# Reading a Nanobody Interface Through Its Mutations

The target was a putative addiction module antidote protein from Bdellovibrionales, or possibly one domain of it.

Target sequence: MAKGAEFKKYLSNKLLDPKFAAEYIVSAIEENDSDFLNQALGDVVKAHGIADLAEETGIARQAIYAMTSKKGNPTLQNINKILNAIGLEITIKAKKSAS

The binder was a 120-residue nanobody, numbered here sequentially along the chain rather than by an antibody scheme.

Starting sequence: DVQLVESGGGLVQPGGSLRLSCAASGDLRGVISMGWYRQAPGKQRELVATILSGGSTSYADSVKGRFTISRDNAKNTVYLQMNSLRPEDTAVYYCNAFLRRSGGQPYAYWGQGTLVTVSS

Folding the sequences together gives this model.
Amino acid sequence: MAKGAEFKKYLSNKLLDPKFAAEYIVSAIEENDSDFLNQALGDVVKAHGIADLAEETGIARQAIYAMTSKKGNPTLQNINKILNAIGLEITIKAKKSAS
Amino acid sequence: DVQLVESGGGLVQPGGSLRLSCAASGDLRGVISMGWYRQAPGKQRELVATILSGGSTSYADSVKGRFTISRDNAKNTVYLQMNSLRPEDTAVYYCNAFLRRSGGQPYAYWGQGTLVTVSS
Repeated sequence: MAKGAEFKKYLSNKLLDPKFAAEYIVSAIEENDSDFLNQALGDVVKAHGIADLAEETGIARQAIYAMTSKKGNPTLQNINKILNAIGLEITIKAKKSAS
Repeated sequence: DVQLVESGGGLVQPGGSLRLSCAASGDLRGVISMGWYRQAPGKQRELVATILSGGSTSYADSVKGRFTISRDNAKNTVYLQMNSLRPEDTAVYYCNAFLRRSGGQPYAYWGQGTLVTVSS
């Protein structure tokens, strides 16, 4: 049903919603696959505009592209700057139940 | 591939209730969200409710308090409980799944739709 350009519009619009963007990223974190997480972050930064995020965060455009590529290695500092710029923050909570 | 099959649509009086089901099958790895959209004749498709893989839900303002989305992971089925139905809820309801697989592009799958008619 939805394809190509229509799907990109739907995804971009949903990723502008901080609640959806947060769960989109959290779902990638839960996969324990850093390449996948980097790509999920990439989808979010593209939806918000890499040039605008570079200006807001002070991170060079090339660095944003590199850190969100499949094999990127983003620093925690840069991840936090980008997330704050899009209205998100990182929180930590203790695990409650373990096997 | 993923297949989504909706069921549970039908004719109901205003104030009545229906429960829609969406059974998902196929390769379900990487699901980020599942949800319901609806499309009334001559109108654009609109989001009704979403349930994220982490369990968080969201609703269109027009259905808050009346509709509830839920998921049964053992059955790979998402439900939409629709209460206090109104004539303006009349539409074809589509189930949707957003997936992002490791190594792939994000993608959406859609069901065939199930018709809900609310008529006095």

The site lay on the target's N-terminal helices and nearby loops. It included aromatic residues (Phe7, Tyr10, Phe20, Tyr24), lysines (Lys14, Lys19) and an acidic stretch (Glu23, Glu30, Glu31).

All structures and outcomes below were computed, not measured. Each mutant was made from, and compared with, the best design so far, called the template. The first template was the starting nanobody, which could not be placed reliably on the target.

## 1. Gly55→Arg + Tyr107→His

I'd call Gly55→Arg + Tyr107→His a predicted loser for binding the target. It added a long, positive side chain to CDR2 and a smaller, more polar ring to CDR3. Neither design had a trustworthy binding position, so contacts could not explain the loss.

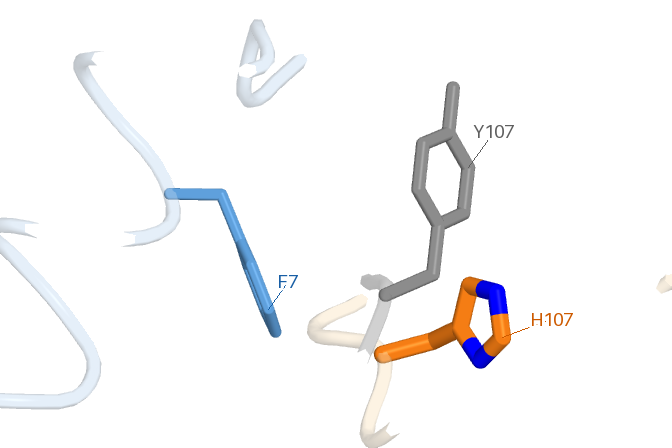
Tyr107→His with target Phe7; in the close-ups, old side chains are gray, new ones orange and target residues blue. Throughout, dashed lines are the polar contacts of just the one model drawn; the description keeps to bonds found in a majority of the models.

## 2. Arg100→Lys

Compared with the template, the binder carrying Arg100→Lys showed a predicted loss of affinity. Lysine kept this CDR3 position positive but gave up arginine's broad, hydrogen-bonding guanidinium group. With the placement still uncertain, no particular contact could be blamed.

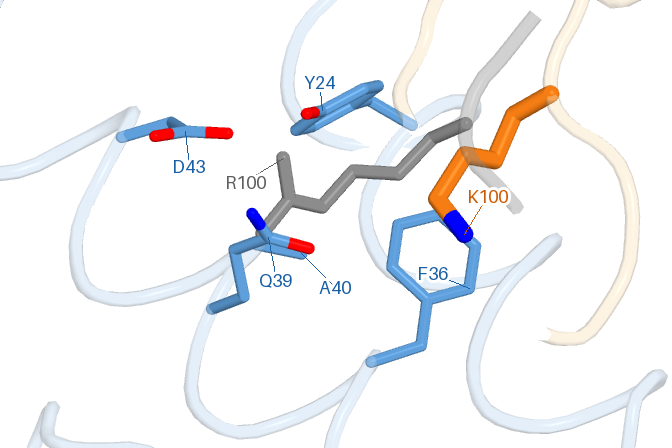
Arg100→Lys with target Tyr24, Phe36 and Asp43.

## 3. Arg100→Lys + Ser102→Met

The binder bearing Arg100→Lys + Ser102→Met was predicted to engage the target less tightly than the template did. Adding a flexible, hydrophobic methionine to CDR3 did not rescue the lysine mutant, and there was still no dependable interface to interpret.

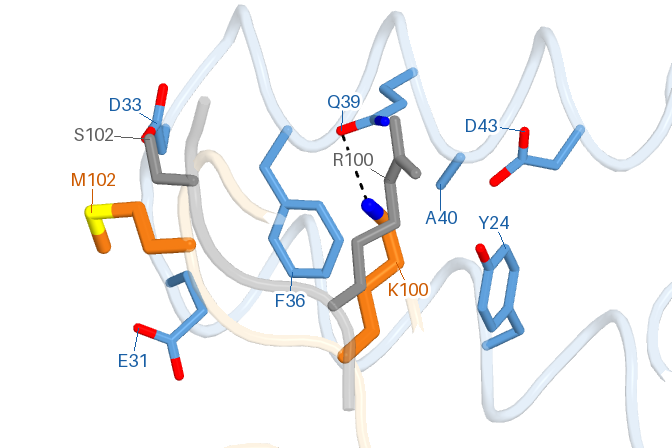
Arg100→Lys + Ser102→Met with target Tyr24, Glu31 and Phe36.

## 4. Leu52→Val + Arg100→Gly

I'd call Leu52→Val + Arg100→Gly a predicted winner, and it became the template. The nanobody now settled into a credible position. Val52 in CDR2 rested against the target's Phe20 and Glu23, while Gly100 in CDR3 only grazed its Tyr24 and Ser27. Shorter side chains may have let the loops approach the helix, but the two mutations could not be credited separately.

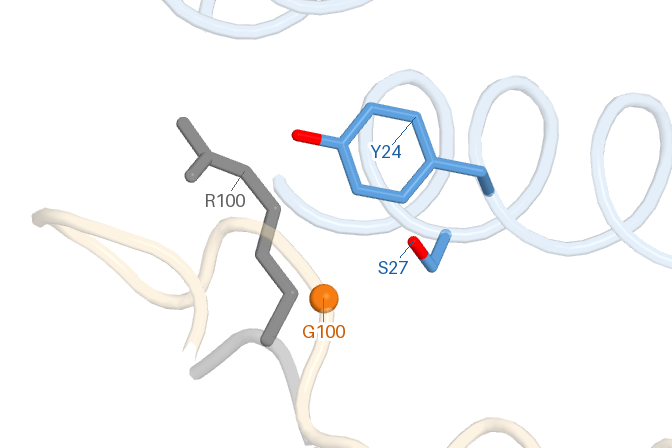
Leu52→Val + Arg100→Gly, showing position 100 with target Tyr24 and Ser27 in superimposed designs.

## 5. Gly103→Trp + Ala108→Tyr

Against the template, the binder carrying Gly103→Trp + Ala108→Tyr showed a large predicted loss of affinity. In CDR3, Gly103 had brushed the target's Phe36, and Ala108 had sat against its Phe7. With bulky rings at both positions, the placement became unreliable. Crowding was a plausible cause, though either ring could have been responsible.

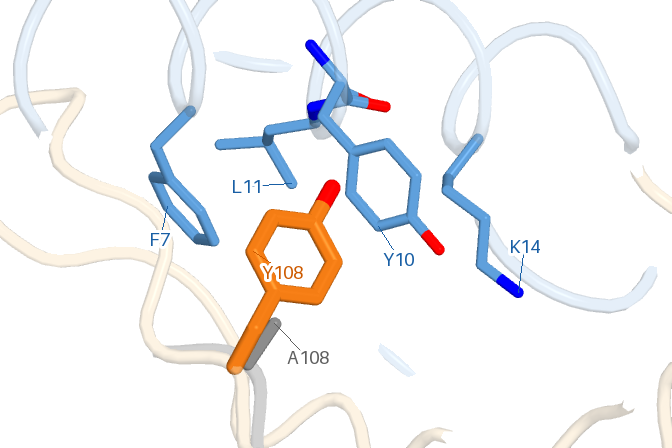
Gly103→Trp + Ala108→Tyr, showing position 108 with target Phe7, Tyr10, Leu11 and Lys14 in superimposed designs.

## 6. Ser53→Glu + Phe98→Asn

The binder bearing Ser53→Glu + Phe98→Asn was predicted to engage the target far less tightly, and it had no clear binding position. Ser53 in CDR2 had hydrogen-bonded to the target's Glu23, which a glutamate might repel. Phe98 in CDR3 had nestled among the target's Phe7, Tyr10, Leu11, Lys14 and Phe20, a largely hydrophobic patch that a small, polar asparagine would cover poorly. Either change could have done the damage.

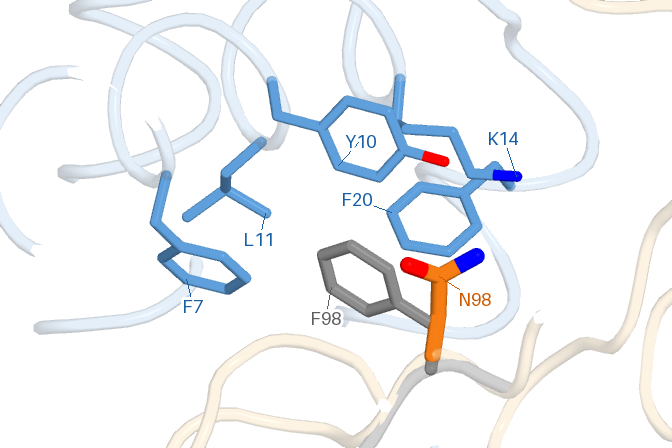
Ser53→Glu + Phe98→Asn, showing position 98 with target Phe7, Tyr10, Leu11 and Phe20 in superimposed designs.

## 7. Phe98→His

I'd call Phe98→His a heavy loser for predicted binding. This mutant tested position 98 alone, and again the nanobody could not be placed with confidence. Histidine kept a flat ring, but a smaller and more polar one. Together with the asparagine result, this suggested that the patch around the target's Phe7, Leu11 and Phe20 needed a large nonpolar partner.

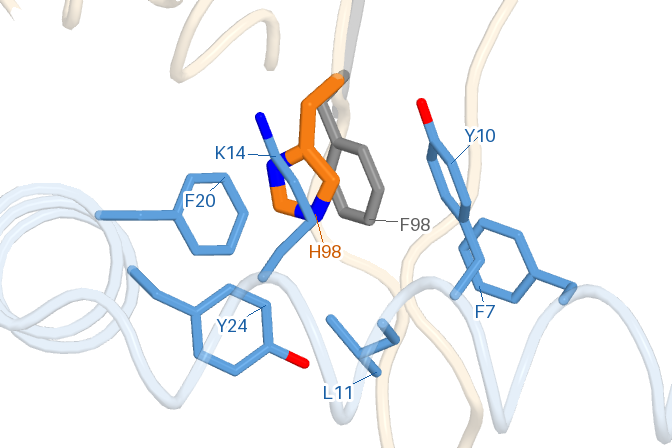
Phe98→His with target Phe7, Tyr10, Leu11 and Phe20 in superimposed designs.

## 8. Pro106→Val

Relative to the template, the binder carrying Pro106→Val showed a steep drop in predicted affinity. Pro106 in CDR3 had lain against the target's Phe7 and Tyr24, whereas the mutant had no dependable placement. Valine is similar in size and also nonpolar, so hydrophobicity alone was apparently not enough. Its branched shape may have fitted poorly.

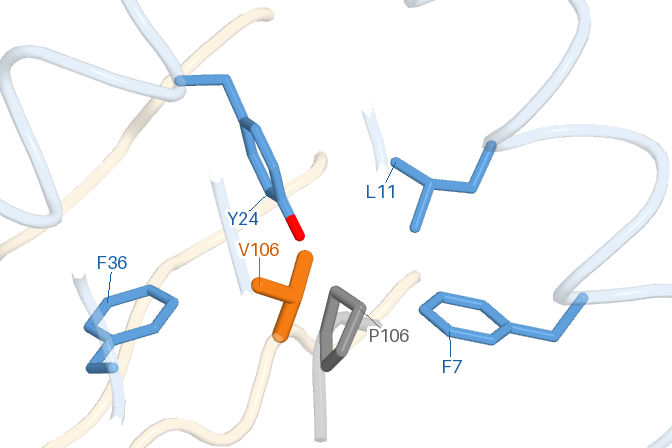
Pro106→Val with target Phe7, Leu11, Tyr24 and Phe36.

## 9. Gly104→Val + Pro106→Trp

The binder bearing Gly104→Val + Pro106→Trp was predicted to hold the target less tightly than the template did. Gly104 had only skimmed the target's Phe36, while Pro106 had met its Phe7 and Tyr24. The added bulk may have distorted CDR3, but the mutant's position was too uncertain to tell. The template was kept.

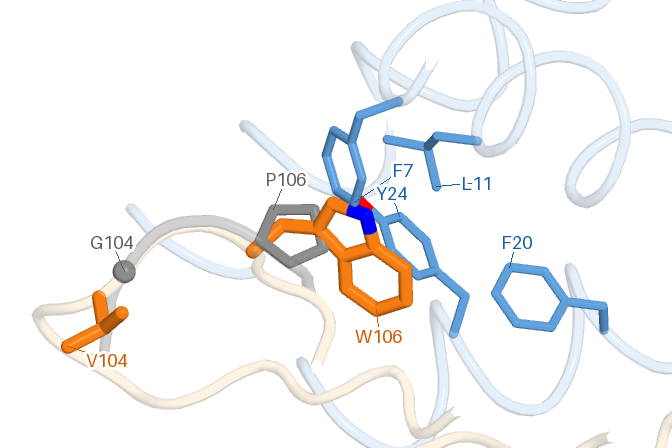
Gly104→Val + Pro106→Trp with target Phe7, Leu11, Phe20 and Tyr24.

## 10. Ile32→Leu + Ser58→Lys

I'd call Ile32→Leu + Ser58→Lys a predicted loser by a wide margin. Ile32 in CDR1 had fitted against the target's Phe20, Glu23 and Tyr24, and Ser58 in CDR2 had hydrogen-bonded to its Asp17. No convincing complex remained. Leucine branches differently from isoleucine, and lysine, despite a charge complementary to aspartate, may have been too long to replace serine. Their effects could not be separated.

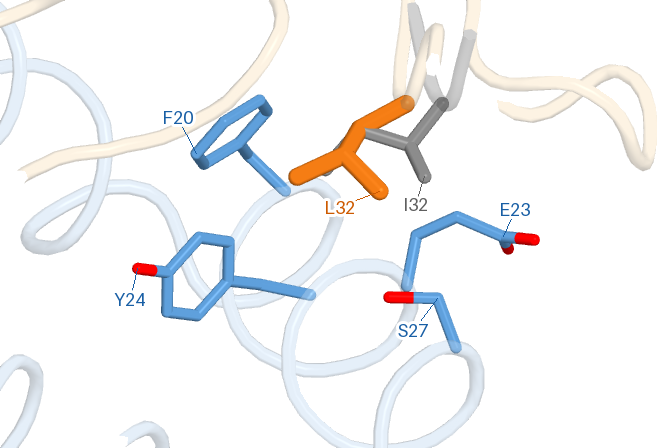
Ile32→Leu + Ser58→Lys, showing position 32 with target Phe20, Glu23, Tyr24 and Ser27 in superimposed designs.

## 11. Ser53→Arg

Compared with the template, the binder carrying Ser53→Arg showed a predicted gain in affinity, and it was carried forward. Serine had offered a hydrogen bond to the target's Glu23. Arginine stretched along the target's Glu23 and Ser27 and formed salt bridges with Glu23 and Glu30. Nearby, the binder's Ser102 also gained contact with that serine. A long, positive side chain probably suited this acidic helix face, consistent with the poor result for the mutant containing Glu53.

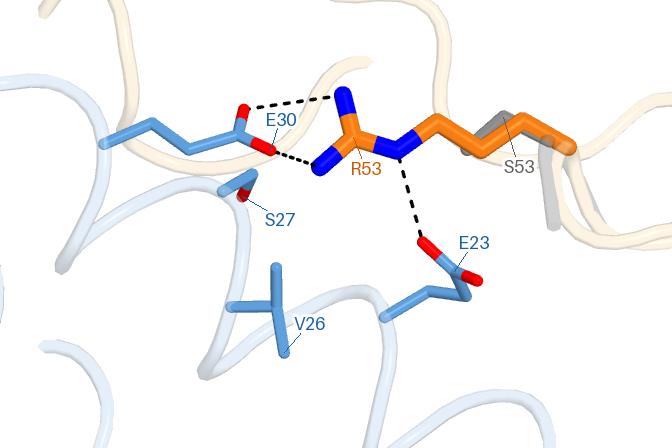
Ser53→Arg with target Glu23, Val26, Ser27 and Glu30.

## 12. Ser102→Asp

The binder bearing Ser102→Asp was predicted to engage the target about as tightly as the template, which was retained. Ser102 in CDR3 had touched the target's Ser27 and Glu31. Aspartate kept only the Glu31 contact and brought a like charge close to it. Elsewhere, the binder's framework Arg45 met the target's Tyr10. That may have offset some repulsion, or position 102 may simply have mattered little.

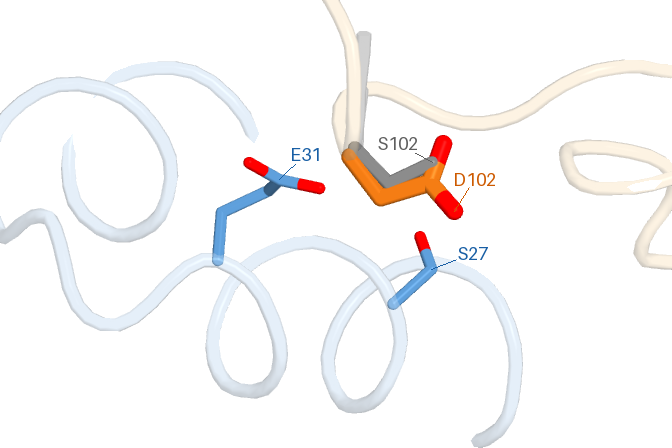
Ser102→Asp with target Ser27 and Glu31.

## 13. Val52→Ile

I'd call Val52→Ile a predicted loser. Isoleucine kept valine's contacts with the target's Phe20 and Glu23 and also reached Lys19, while the binder's Asn96 gained a hydrogen bond to the target's Tyr10. However, the rest of CDR2 loosened: Gly54 and Thr57 lost backbone hydrogen bonds to the target's Glu23 and Lys19, respectively, and Ser56 lost touch with Lys19. One extra carbon seemed enough to nudge the loop away.

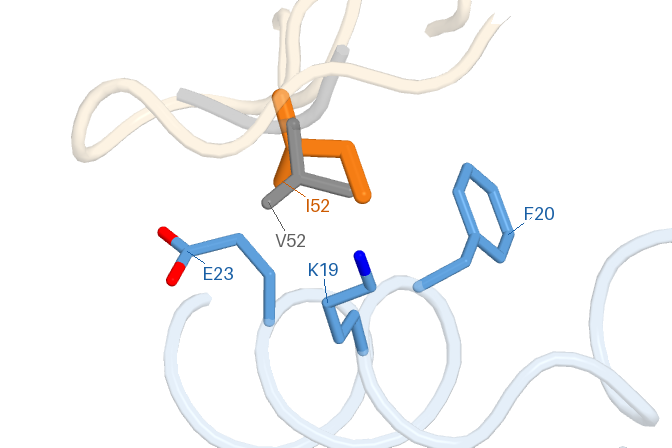
Val52→Ile with target Lys19, Phe20 and Glu23.

## 14. Gly100→Arg

Against the template, the binder carrying Gly100→Arg showed a predicted gain in affinity and became the new template. Where glycine had hardly reached the target, arginine lay against its Ser27 and Ala28 and hydrogen-bonded to Ser27. The binder's Gly103 gained a backbone hydrogen bond to the target's Glu31, and Ile32 and Tyr107 reached the target's Ser27 and Met1, respectively. These gains apparently outweighed lost links from the binder's Gly54 to Glu23 and from its Arg101 to Tyr24.

This mutation restored the starting residue. It hinted that Val52 had driven the gain in mutant 4, although Arg53 had since changed the context.

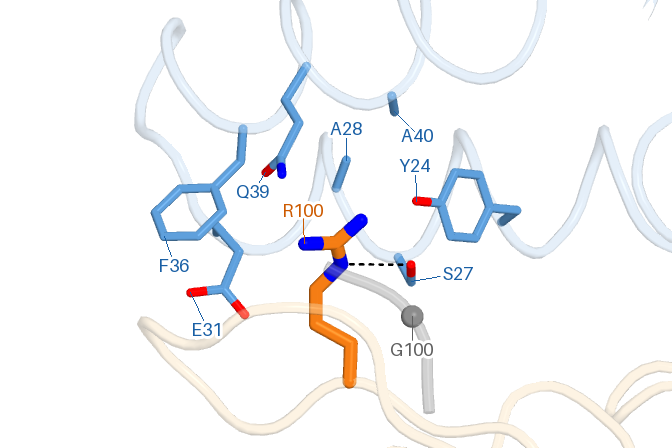
Gly100→Arg with target Tyr24, Ser27, Ala28 and Glu31.

## 15. Ser33→Phe + Ser56→Gly

The binder bearing Ser33→Phe + Ser56→Gly was predicted to engage the target much less tightly, with no well-defined position. Ser33 in CDR1 had sat against the target's Phe20, and Ser56 in CDR2 against its Lys19. Phenylalanine may have overfilled a tight space, while glycine removed a side chain and could have made the loop floppier. Neither was tested alone.

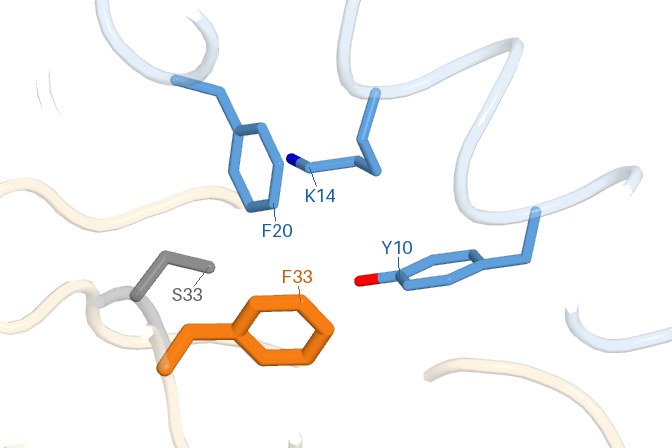
Ser33→Phe + Ser56→Gly, showing position 33 with target Tyr10, Lys14 and Phe20.

## 16. Ser58→Asn

I'd call Ser58→Asn a major loser for predicted binding. Asparagine kept the hydrogen bond to the target's Asp17 and pressed against it. Elsewhere, the binder's Gly54 regained its bond to the target's Glu23, and Arg100 traded its hydrogen bond to Ser27 for a salt bridge with the target's Asp43. The binder's Ile32 and Thr50 lost their links to the target's Ser27 and Lys14, respectively. The larger side chain may have shifted the nanobody, but these exchanges did not readily explain so large a loss.

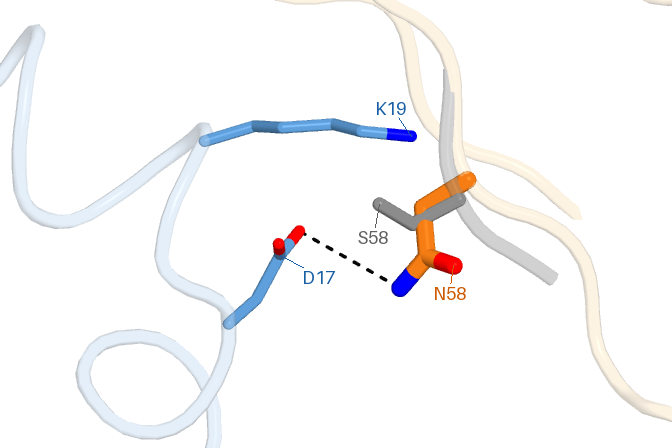
Ser58→Asn with target Asp17 and Lys19.

## 17. Pro106→Glu + Tyr107→Phe

Compared with the template, the binder carrying Pro106→Glu + Tyr107→Phe showed a predicted gain in affinity, and both mutations were kept. Glu106 preserved proline's contacts with the target's Phe7 and Tyr24 and added a hydrogen bond to Tyr24, despite lying near the like-charged Asp43. Tyr107 had rested on the target's Met1, whereas Phe107 only grazed its Phe7.

The binder's Asn96 gained a hydrogen bond to the target's Tyr10. Ser33 replaced Thr50 as the hydrogen-bond partner of the target's Lys14, which also lost contact with the binder's Phe98. Glutamate's unbranched stem and polar tip may have offered what valine and tryptophan could not, but its effect was not isolated from that of Phe107.

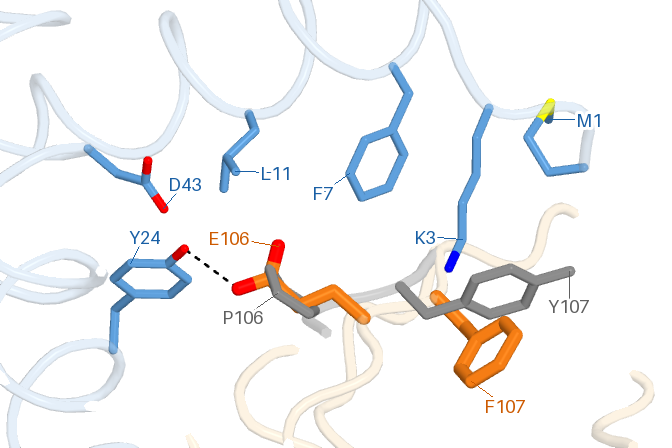
Pro106→Glu + Tyr107→Phe with target Met1, Phe7, Tyr24 and Asp43.

## What this target wanted from a binder

The best design was mutant 17, which differed from the start by Leu52→Val + Ser53→Arg + Pro106→Glu + Tyr107→Phe. It had a confidently modelled interface and far better predicted binding than the starting nanobody.

Final sequence: DVQLVESGGGLVQPGGSLRLSCAASGDLRGVISMGWYRQAPGKQRELVATIVRGGSTSYADSVKGRFTISRDNAKNTVYLQMNSLRPEDTAVYYCNAFLRRSGGQEFAYWGQGTLVTVSS

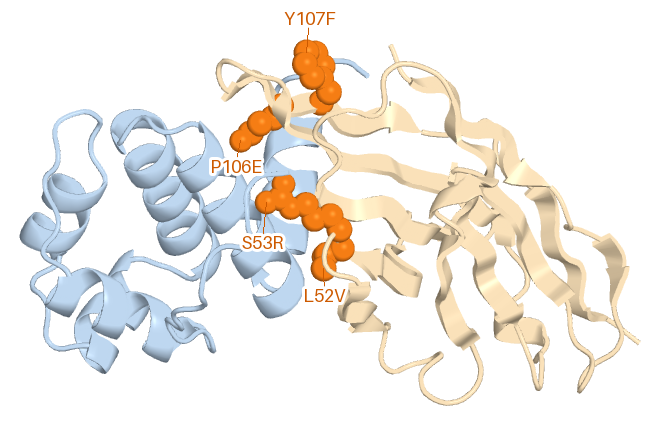
The whole final complex, with the target pale blue, the binder pale orange and side chains differing from the start as orange spheres.

The predictions favored a large nonpolar ring, Phe98, against the target's Phe7, Tyr10, Leu11, Phe20 and Tyr24. The binder's Ile32, Val52 and Ala108 surrounded it with compact hydrophobic side chains, while Tyr37, Asn96 and Trp110 covered the target's Tyr10.

Along the polar helix face, they favored arginine at binder position 53 to pair with the target's Glu23 and Glu30, and at position 100 to reach its Tyr24, Ser27 and Ala28. Small serines at 33, 56 and 58 met the target's Lys14, Lys19 and Asp17, respectively. Glutamate at 106, accompanied by Phe107, supplied both packing and a hydrogen bond to the target's Tyr24.

The predictions argued against polar replacements at 98, valine at 106, and even slightly larger side chains at 52 or 58. Bulky rings at 33, 103, 106 and 108 also fared badly, though only in paired mutants. Close fit and complementary charge were favored over added bulk.